Interface mutations in a minibinder for a PadR family regulator

The target was a PadR family transcriptional regulator from an Acidobacteriota bacterium.

Target sequence, possibly a single domain of the protein: MFKLFKKTDALGQFEQLCLTAVVLLRDNAYGIPIHEKVEELGERRVLLPAVYVTLERLEEKGYLTSSFTDPTPERGGRSKRMFQLTSAGERALKESAATAQRIYESLRAAKWRRV

Starting sequence of the 74-residue binder: MSLIERLEELMATTDIHDPEFRRAFAGLMKEALPDPELFEDAWNRYIKHKRAARRAAGGGPTEAEEAAARRRRQ

A model of the two together, with the target as the first chain:
């Protein structure tokens, strides 16, 4: 019975924000800019560790891949962990966006007032 | 000892699956929190260690590791 949950897992809202941030940042998608972009997109403060935990989970689920860059003087010799969406991540994000669009249109058709 | 040195020592002396590791690691990450660059460095080192430990236990590479290998060959 509980196995059916895993076959159609929808992205959580925070997962959607993280994936969207990675898309928008393109070749600059590492932890710190991702955190900043997630706060911008969600219009609220987000704890830095929550972003890193979520990125790791998304990679474990196969929605992201990452690689480490070589250290550079600009970063004090530290490497960056750069993220990219996989094909599965792209499909999941598009599916979530399509669902959100259908919800919005249904509420609009029912004359749902915004608060 | 620096925070990074303490993290490296923890990773060298304590099994990643030991509850003591989780507690000590959480404490170190809390200490790093005011410095985002330090937090990122520590987190990245932990991830590298976690992947290495999984490989030593006989686990196969993750999708991310396979993708990185393909990019390096390209």
């Amino acid at each position: 019975m509980f196995k059916l949950f895993k076959k159609t897992d929808a992205l959580g809202q925070f997962e959607q924000l993280c994936l969207t941030a990675v898309v928008l940042l393109r070749d600059n998608a590492y932890g710190i800019p991702i955190h900043e972009k997630v706060e911008e997109l969600g219009e609220r403060r987000v704890l830095l560790p929550a972003v890193y935990v979520t990125l790791e989970r998304l990679e474990e689920k196969g929605y992201l891949t990452s690689s480490f860059t070589d250290p550079t003087p600009e970063r004090g010799g530290r490497s960056k962990r750069m993220f990219q969406l996989t094909s599965a991540g792209e499909r999941a994000l598009k599916e979530s966006a399509a669902t959100a669009q259908r919800i919005y249109e249904s509420l609009r058709a029912a004359k749902w007032r915004r608060v | 000892m620096s925070l990074i040195e303490r993290l490296e020592e923890l990773m060298a002396t304590t099994d990643i699956h030991d509850p003591e590791f989780r507690r000590a690691f959480a404490g170190l990450m809390k200490e790093a929190l005011p410095d985002p660059e330090l937090f990122e460095d520590a987190w990245n080192r932990y991830i590298k260690h976690k992947r290495a430990a999984r490989r030593a236990a006989g686990g196969g590479p993750t999708e991310a590791e396979e993708a990185a290998a393909r990019r390096r060959r390209q």

The site on the target combined nonpolar and aromatic side chains (I32, L48, P49, Y52, V53 and F68) with acidic ones (E56 and E59) and basic ones (R78 and R81). The starting binder met it mainly through helix 3, with smaller contributions from helices 2 and 4. All structures and effects on binding described here were computed, and none was tested experimentally. Each variant was built on the current lead, initially the starting design.

Variant 1. The predicted result of I47S with R71Y was a loss in binding. In helix 3, I47 had rested against target E56, whereas serine hydrogen-bonded to target E56 and R81. Binder E40 also lost contact with target Y30, and position 71 in helix 4 had no lasting partner in either form. The new bonds may not have repaid the lost packing, although the two mutations were not separated.

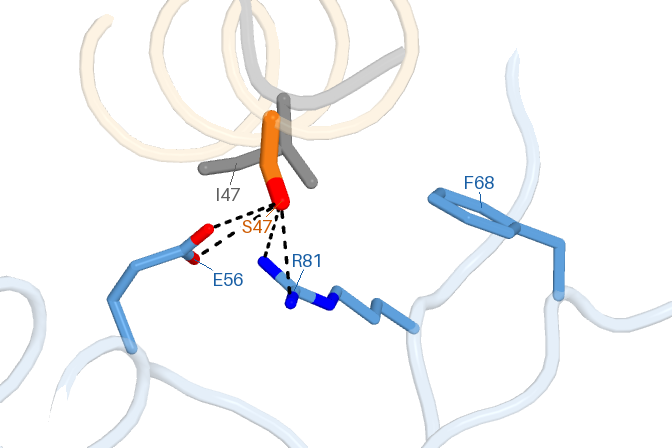
I47S near target E56, F68 and R81, with the old side chain gray, the new one orange and target residues blue. The close-ups each come from a single predicted structure, whose polar contacts are dashed; some don't hold up in repeat predictions, and the text doesn't count them.

Variant 2. With F39M, N44Y and E63F included, the binder was expected to underperform the current lead. Methionine kept the contacts of F39 with target L48, P49 and Y52, tyrosine reached beyond target F68 to S79 and K80, and position 63 remained unengaged. Although binder R51 gained contact with target F68, binder D41 and I47 lost packing, and E40 lost its hydrogen bond to the backbone of target G31. These disturbances along helix 3 may have outweighed the additions.

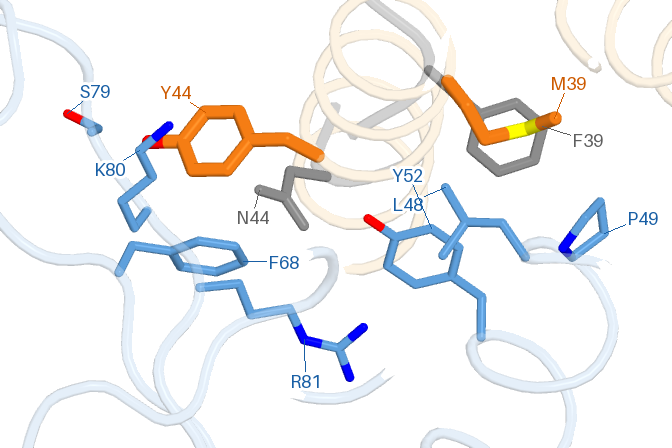
N44Y and F39M with target L48, P49, Y52, F68, S79 and K80.

Variant 3. When E40F and A64N were introduced, the target was predicted to find the binder a far looser partner. The complex could no longer be modeled reliably. In helix 3, E40 had lain against target Y30, I32 and Y52 while bonding to the G31 backbone, and in helix 4, A64 had touched target E59. A phenyl ring cannot reproduce that hydrogen bond, but A64N may also have contributed.

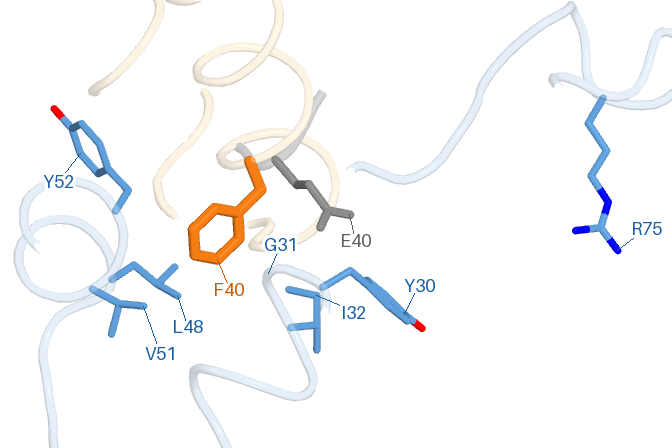
E40F among target Y30, G31, I32 and Y52.

Variant 4. A64S left the design a weaker binder in the prediction. Alanine had packed against target E59, and serine found no persistent contact. In this setting, the hydroxyl apparently offered nothing in exchange for the small packing contact.

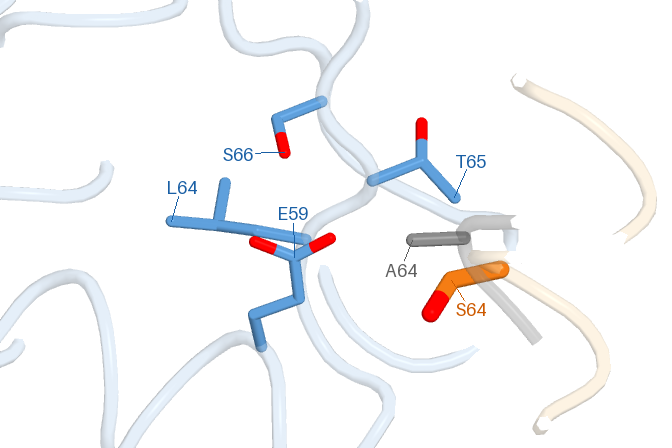
A64S beside target E59, L64, T65 and S66.

Variant 5. Computed affinity after L33V stood above that of the current lead. Both leucine and the shorter, beta-branched valine packed from helix 2 onto the nonpolar ring of target P49, so the contacts alone did not explain the gain. L33V was carried forward.

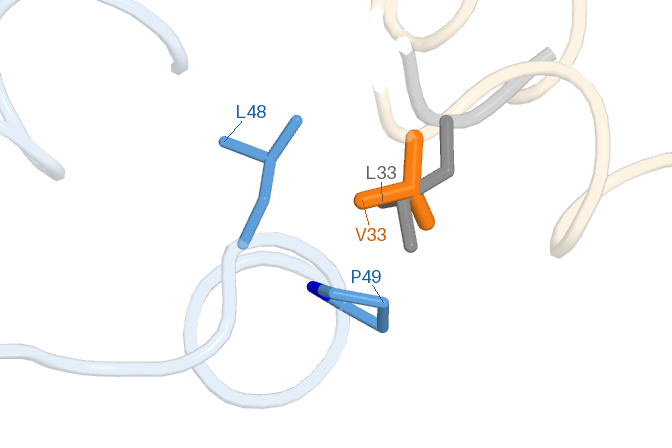
L33V next to target L48 and P49.

Variant 6. The prediction for F39W with E40W was a large loss in binding. No dependable binding geometry emerged. The original pair had covered target L48, P49, Y52, Y30 and I32, and two adjacent indole rings may have been too bulky for that surface.

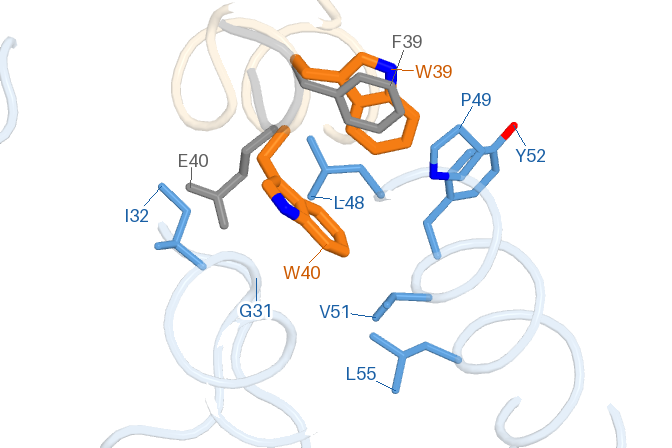
F39W and E40W with target I32, L48, P49 and Y52.

Variant 7. Carrying E20A, E40D and K50R, the binder was expected to fall far short of the current lead. Its placement on the target became uncertain. In the lead, E20 in helix 2 had no regular partner, E40 packed against target Y30, I32 and Y52, and K50 paired with target E60. The two interface mutations were the likelier causes, even though both preserved charge.

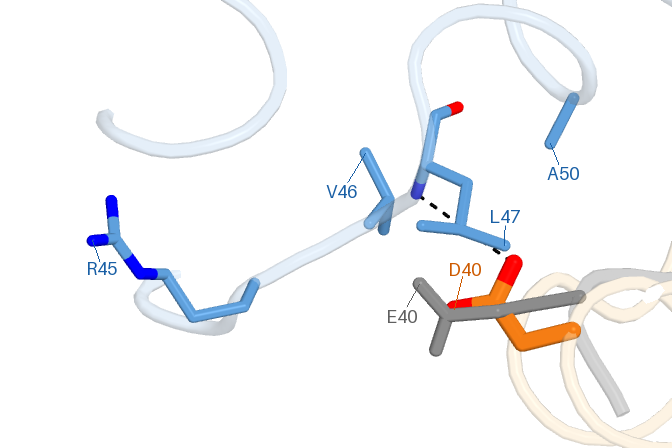
E40D near target R45, V46, L47 and A50, with the old binder superimposed on the new pose.

Variant 8. With E40D alone engineered in, the binder was modeled as a much looser partner. Again it had no well-defined position on the target. Removing one methylene group was therefore sufficient, suggesting that the surface around target Y30, I32 and Y52 required the reach of glutamate and that negative charge alone would not serve.

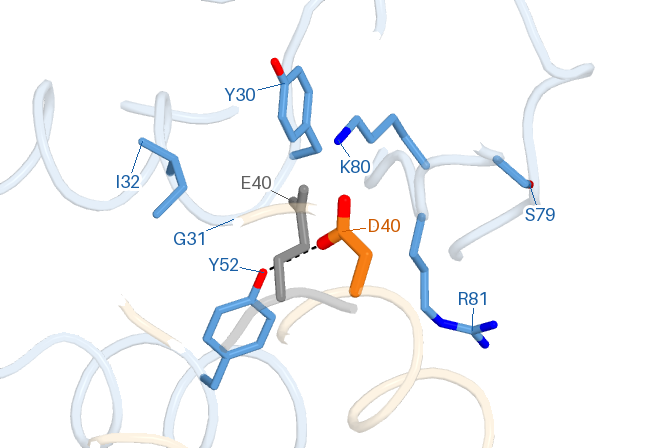
E40D with target Y30, G31, I32, Y52 and K80.

Variant 9. A24G, D41E and A68Q together made the design a stronger predicted binder. E41 in helix 3 retained the salt bridge to target R78, though not the packing of aspartate. Q68 in helix 4 reached target S67, where alanine had made no lasting contact, and position 24 in helix 2 stayed unengaged. Binder K50 also gained a salt bridge to target E56, and binder R51 a hydrogen bond to target S66. No single mutation could be credited, and all three were kept.

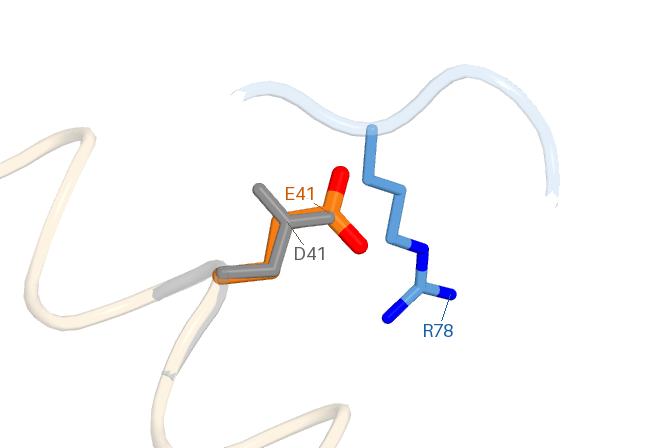
D41E beside target R78.

Variant 10. Predicted affinity after L38I, F39N and R51E stood far below that of the current lead. The model gave no trustworthy interface. Of these helix 3 residues, L38 had lacked a stable contact, F39 had covered target L48, P49 and Y52, and R51 had bonded to target E59 and S66. Loss of nonpolar packing and charge reversal beside E59 were both plausible causes, despite removal of a like charge near target R81.

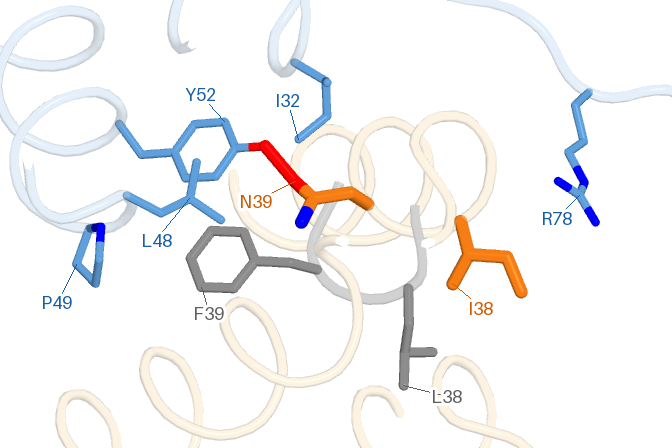
F39N and L38I with target I32, L48, P49, Y52 and R78.

Variant 11. The computed result of E40M with K50A was a large loss in binding. The binder could not be placed with confidence. In the lead, E40 supplemented its packing with a salt bridge to target K80, and K50 bridged target E56 and E60. Neither neutral replacement could form such ion pairs, although their shares of the loss remained unknown.

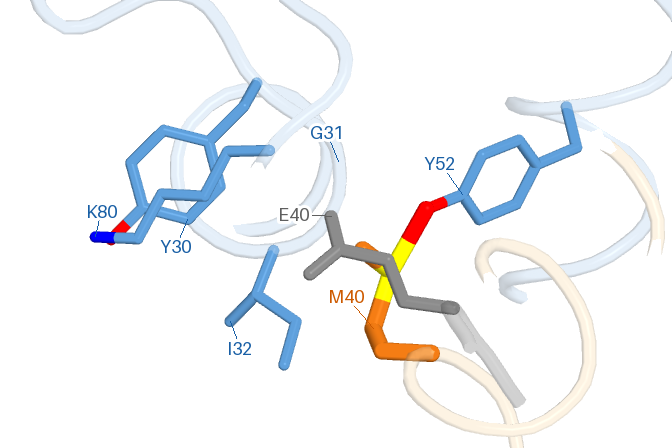
E40M among target Y30, G31, I32, Y52 and K80.

Variant 12. With A64S introduced into the updated sequence, the binder was expected to track the current lead closely. Alanine now only grazed target S66, and serine made no sustained contact. Unlike in variant 4, there was apparently little packing to lose. The mutation was not retained at this step.

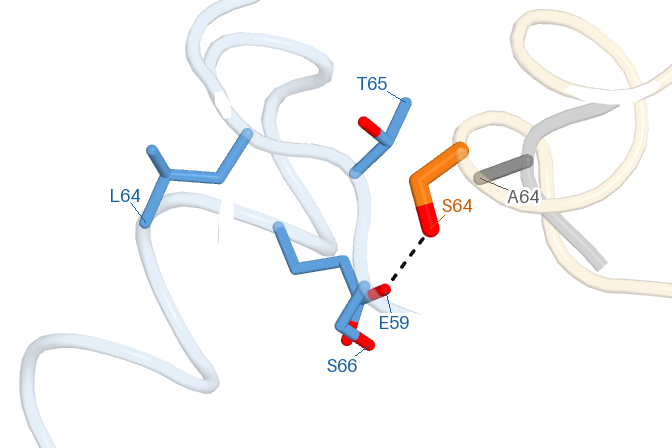
A64S near target E59, L64, T65 and S66, with the old binder overlaid on the new pose.

Variant 13. When E63L and A64S were introduced together, the target was predicted to find the binder a tighter partner. L63 brushed target G62, T65 and T86, where glutamate had been unengaged. S64 went beyond the marginal contact of alanine, packing against target T65 and hydrogen-bonding to target E59 and the S66 backbone. Binder R51 also bonded to that backbone, and binder R71 reached target T69, while E40 lost its packing against target Y52. Since A64S alone had been neutral, E63L may have helped helix 4 settle where the hydroxyl could find partners. Both mutations were carried forward.

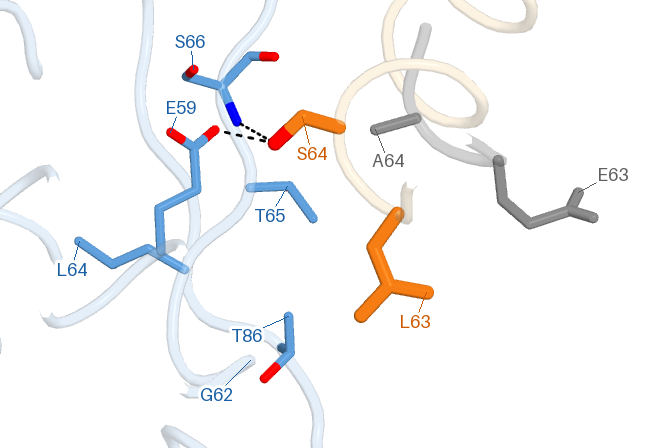
A64S and E63L with target E59, G62, T65, S66 and T86.

Variant 14. N44S left the design about as good a binder in the prediction. Serine, like asparagine, lay against target F68, suggesting that this helix 3 contact did not need an amide. Binder E37 gained a salt bridge to target K80, and binder E40 gained packing and a hydrogen bond with target Y52, without evident net benefit. The lead was unchanged.

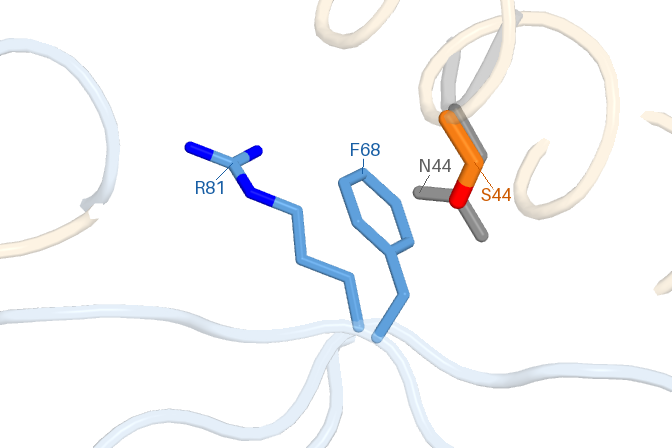
N44S beside target F68 and R81.

Variant 15. Modeled affinity after F39V stood roughly level with that of the current lead. Valine preserved the contacts with target L48, P49 and Y52. Binder M29 also reached target P49, while binder E40 lost contact with target Y30. An aromatic ring thus seemed dispensable when the side chain remained nonpolar. The lead kept F39.

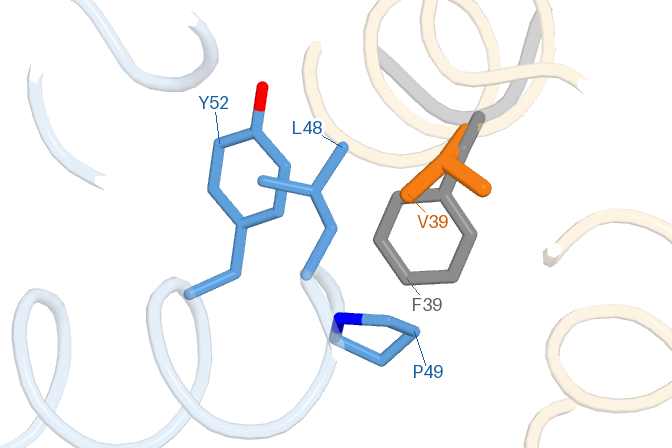
F39V with target L48, P49 and Y52.

Variant 16. The prediction for S64L was a loss in binding. Leucine made no lasting contact, giving up the hydrogen bonds of serine to target E59 and S66 and its packing against T65. Binder I47, R51 and Q68 also lost contacts with target F68, the S66 backbone and S67, respectively. The bulkier group may have kept helix 4 from lying close to the target strand.

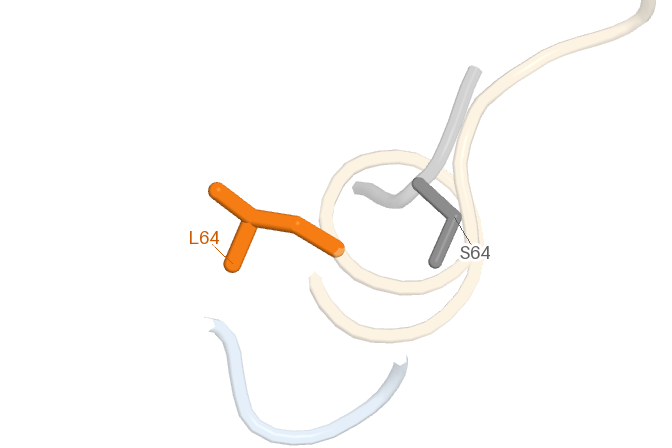
S64L with the old binder superimposed on the new pose and no target residue near enough to draw.

Variant 17. With S64A and Q68A included, the binder was expected to bind less well than the current lead. A64 still touched target T65 but lacked the hydrogen bonds of serine. A68 lost the packing of glutamine against target S67 and F68, along with its bond to the F68 backbone. Binder R51 and R71 lost contacts nearby, consistent with a mutually supporting polar network.

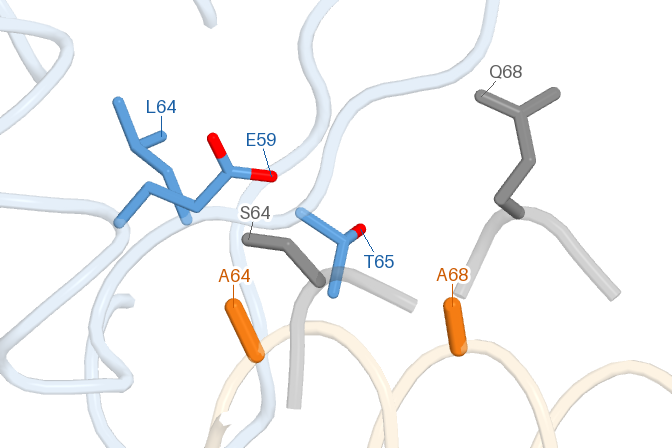
S64A and Q68A with target E59, L64 and T65, the old binder overlaid on the new pose.

Variant 18. Once V33A and Q68A were engineered in, the binder was modeled as a looser partner. A33 still met target P49, but A68 only skimmed target S67 and no longer engaged F68. Binder R71 lost target T69, although binder S64 gained packing against target S66. The shared mutation with variant 17 suggested that Q68 mattered, but Q68A was never tested alone.

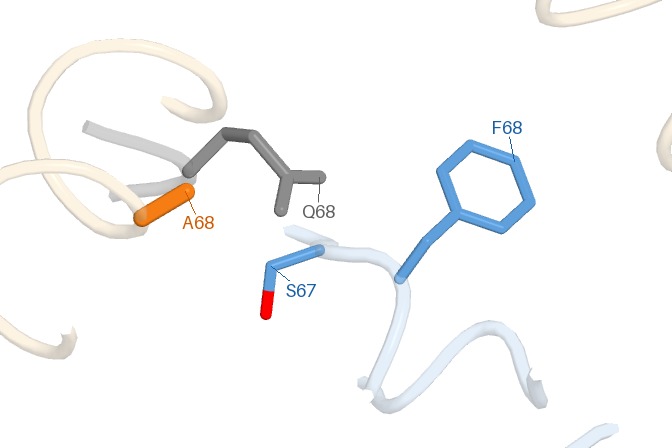
Q68A beside target S67 and F68.

Variant 19. F39K left the design a far weaker predicted binder. No reliable arrangement of the complex remained. Phenylalanine had covered target L48, P49 and Y52, and because valine was tolerated, the likely cause was the cost of placing a charge against this nonpolar patch.

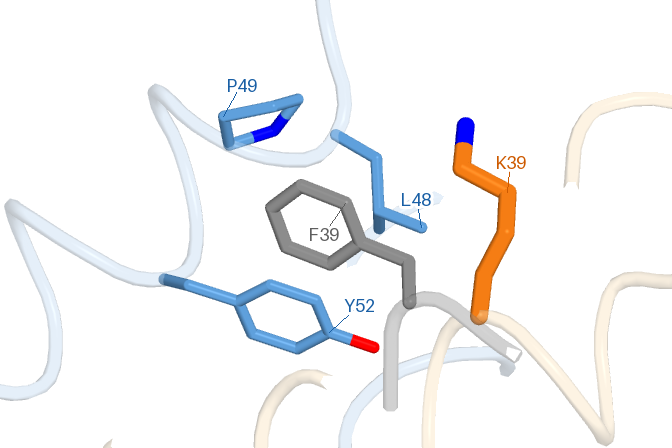
F39K with target L48, P49 and Y52.

The best design was variant 13, carrying A24G, L33V, D41E, E63L, A64S and A68Q. It was predicted to bind far better than the starting design, and its interface was modeled with confidence.

Final sequence: MSLIERLEELMATTDIHDPEFRRGFAGLMKEAVPDPELFEEAWNRYIKHKRAARRAAGGGPTLSEEAQARRRRQ

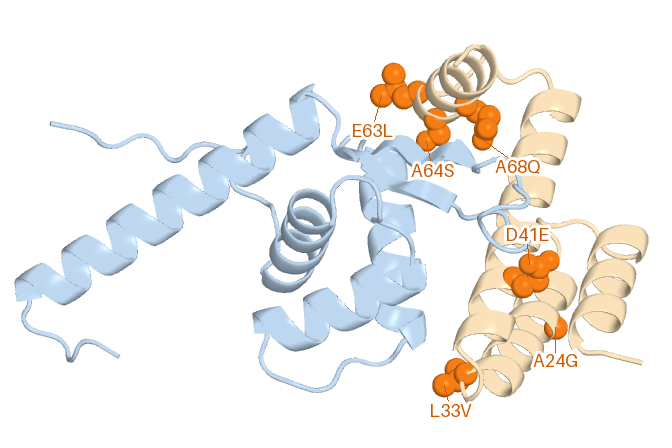
The final complex, with the target pale blue, the binder pale orange and side chains that differ from the start as orange spheres.

Overall, the predictions favored an interface carried by binder helix 3. Position 39 suited a nonpolar residue, phenylalanine or valine, against target L48, P49 and Y52, with binder W43 alongside on target Y52 and V53. Position 40 favored glutamate against target Y30 and I32, and every variant replacing it fared far worse, although only aspartate was tested alone. Complementary charges surrounded this core, with binder E37 and E41 facing target R78, and binder K50 and R51 facing target E56, E60 and E59. Binder position 44 accepted asparagine or serine.

On the flanks, the predictions favored valine over leucine at binder position 33, and hydrogen bonding to the target strand through a small S64, accompanied by L63, and a longer Q68. They argued against shortening E40, placing a positive charge at position 39 or putting nonpolar bulk at position 64, and, less directly, against removing the polar side chains of K50, R51 and Q68.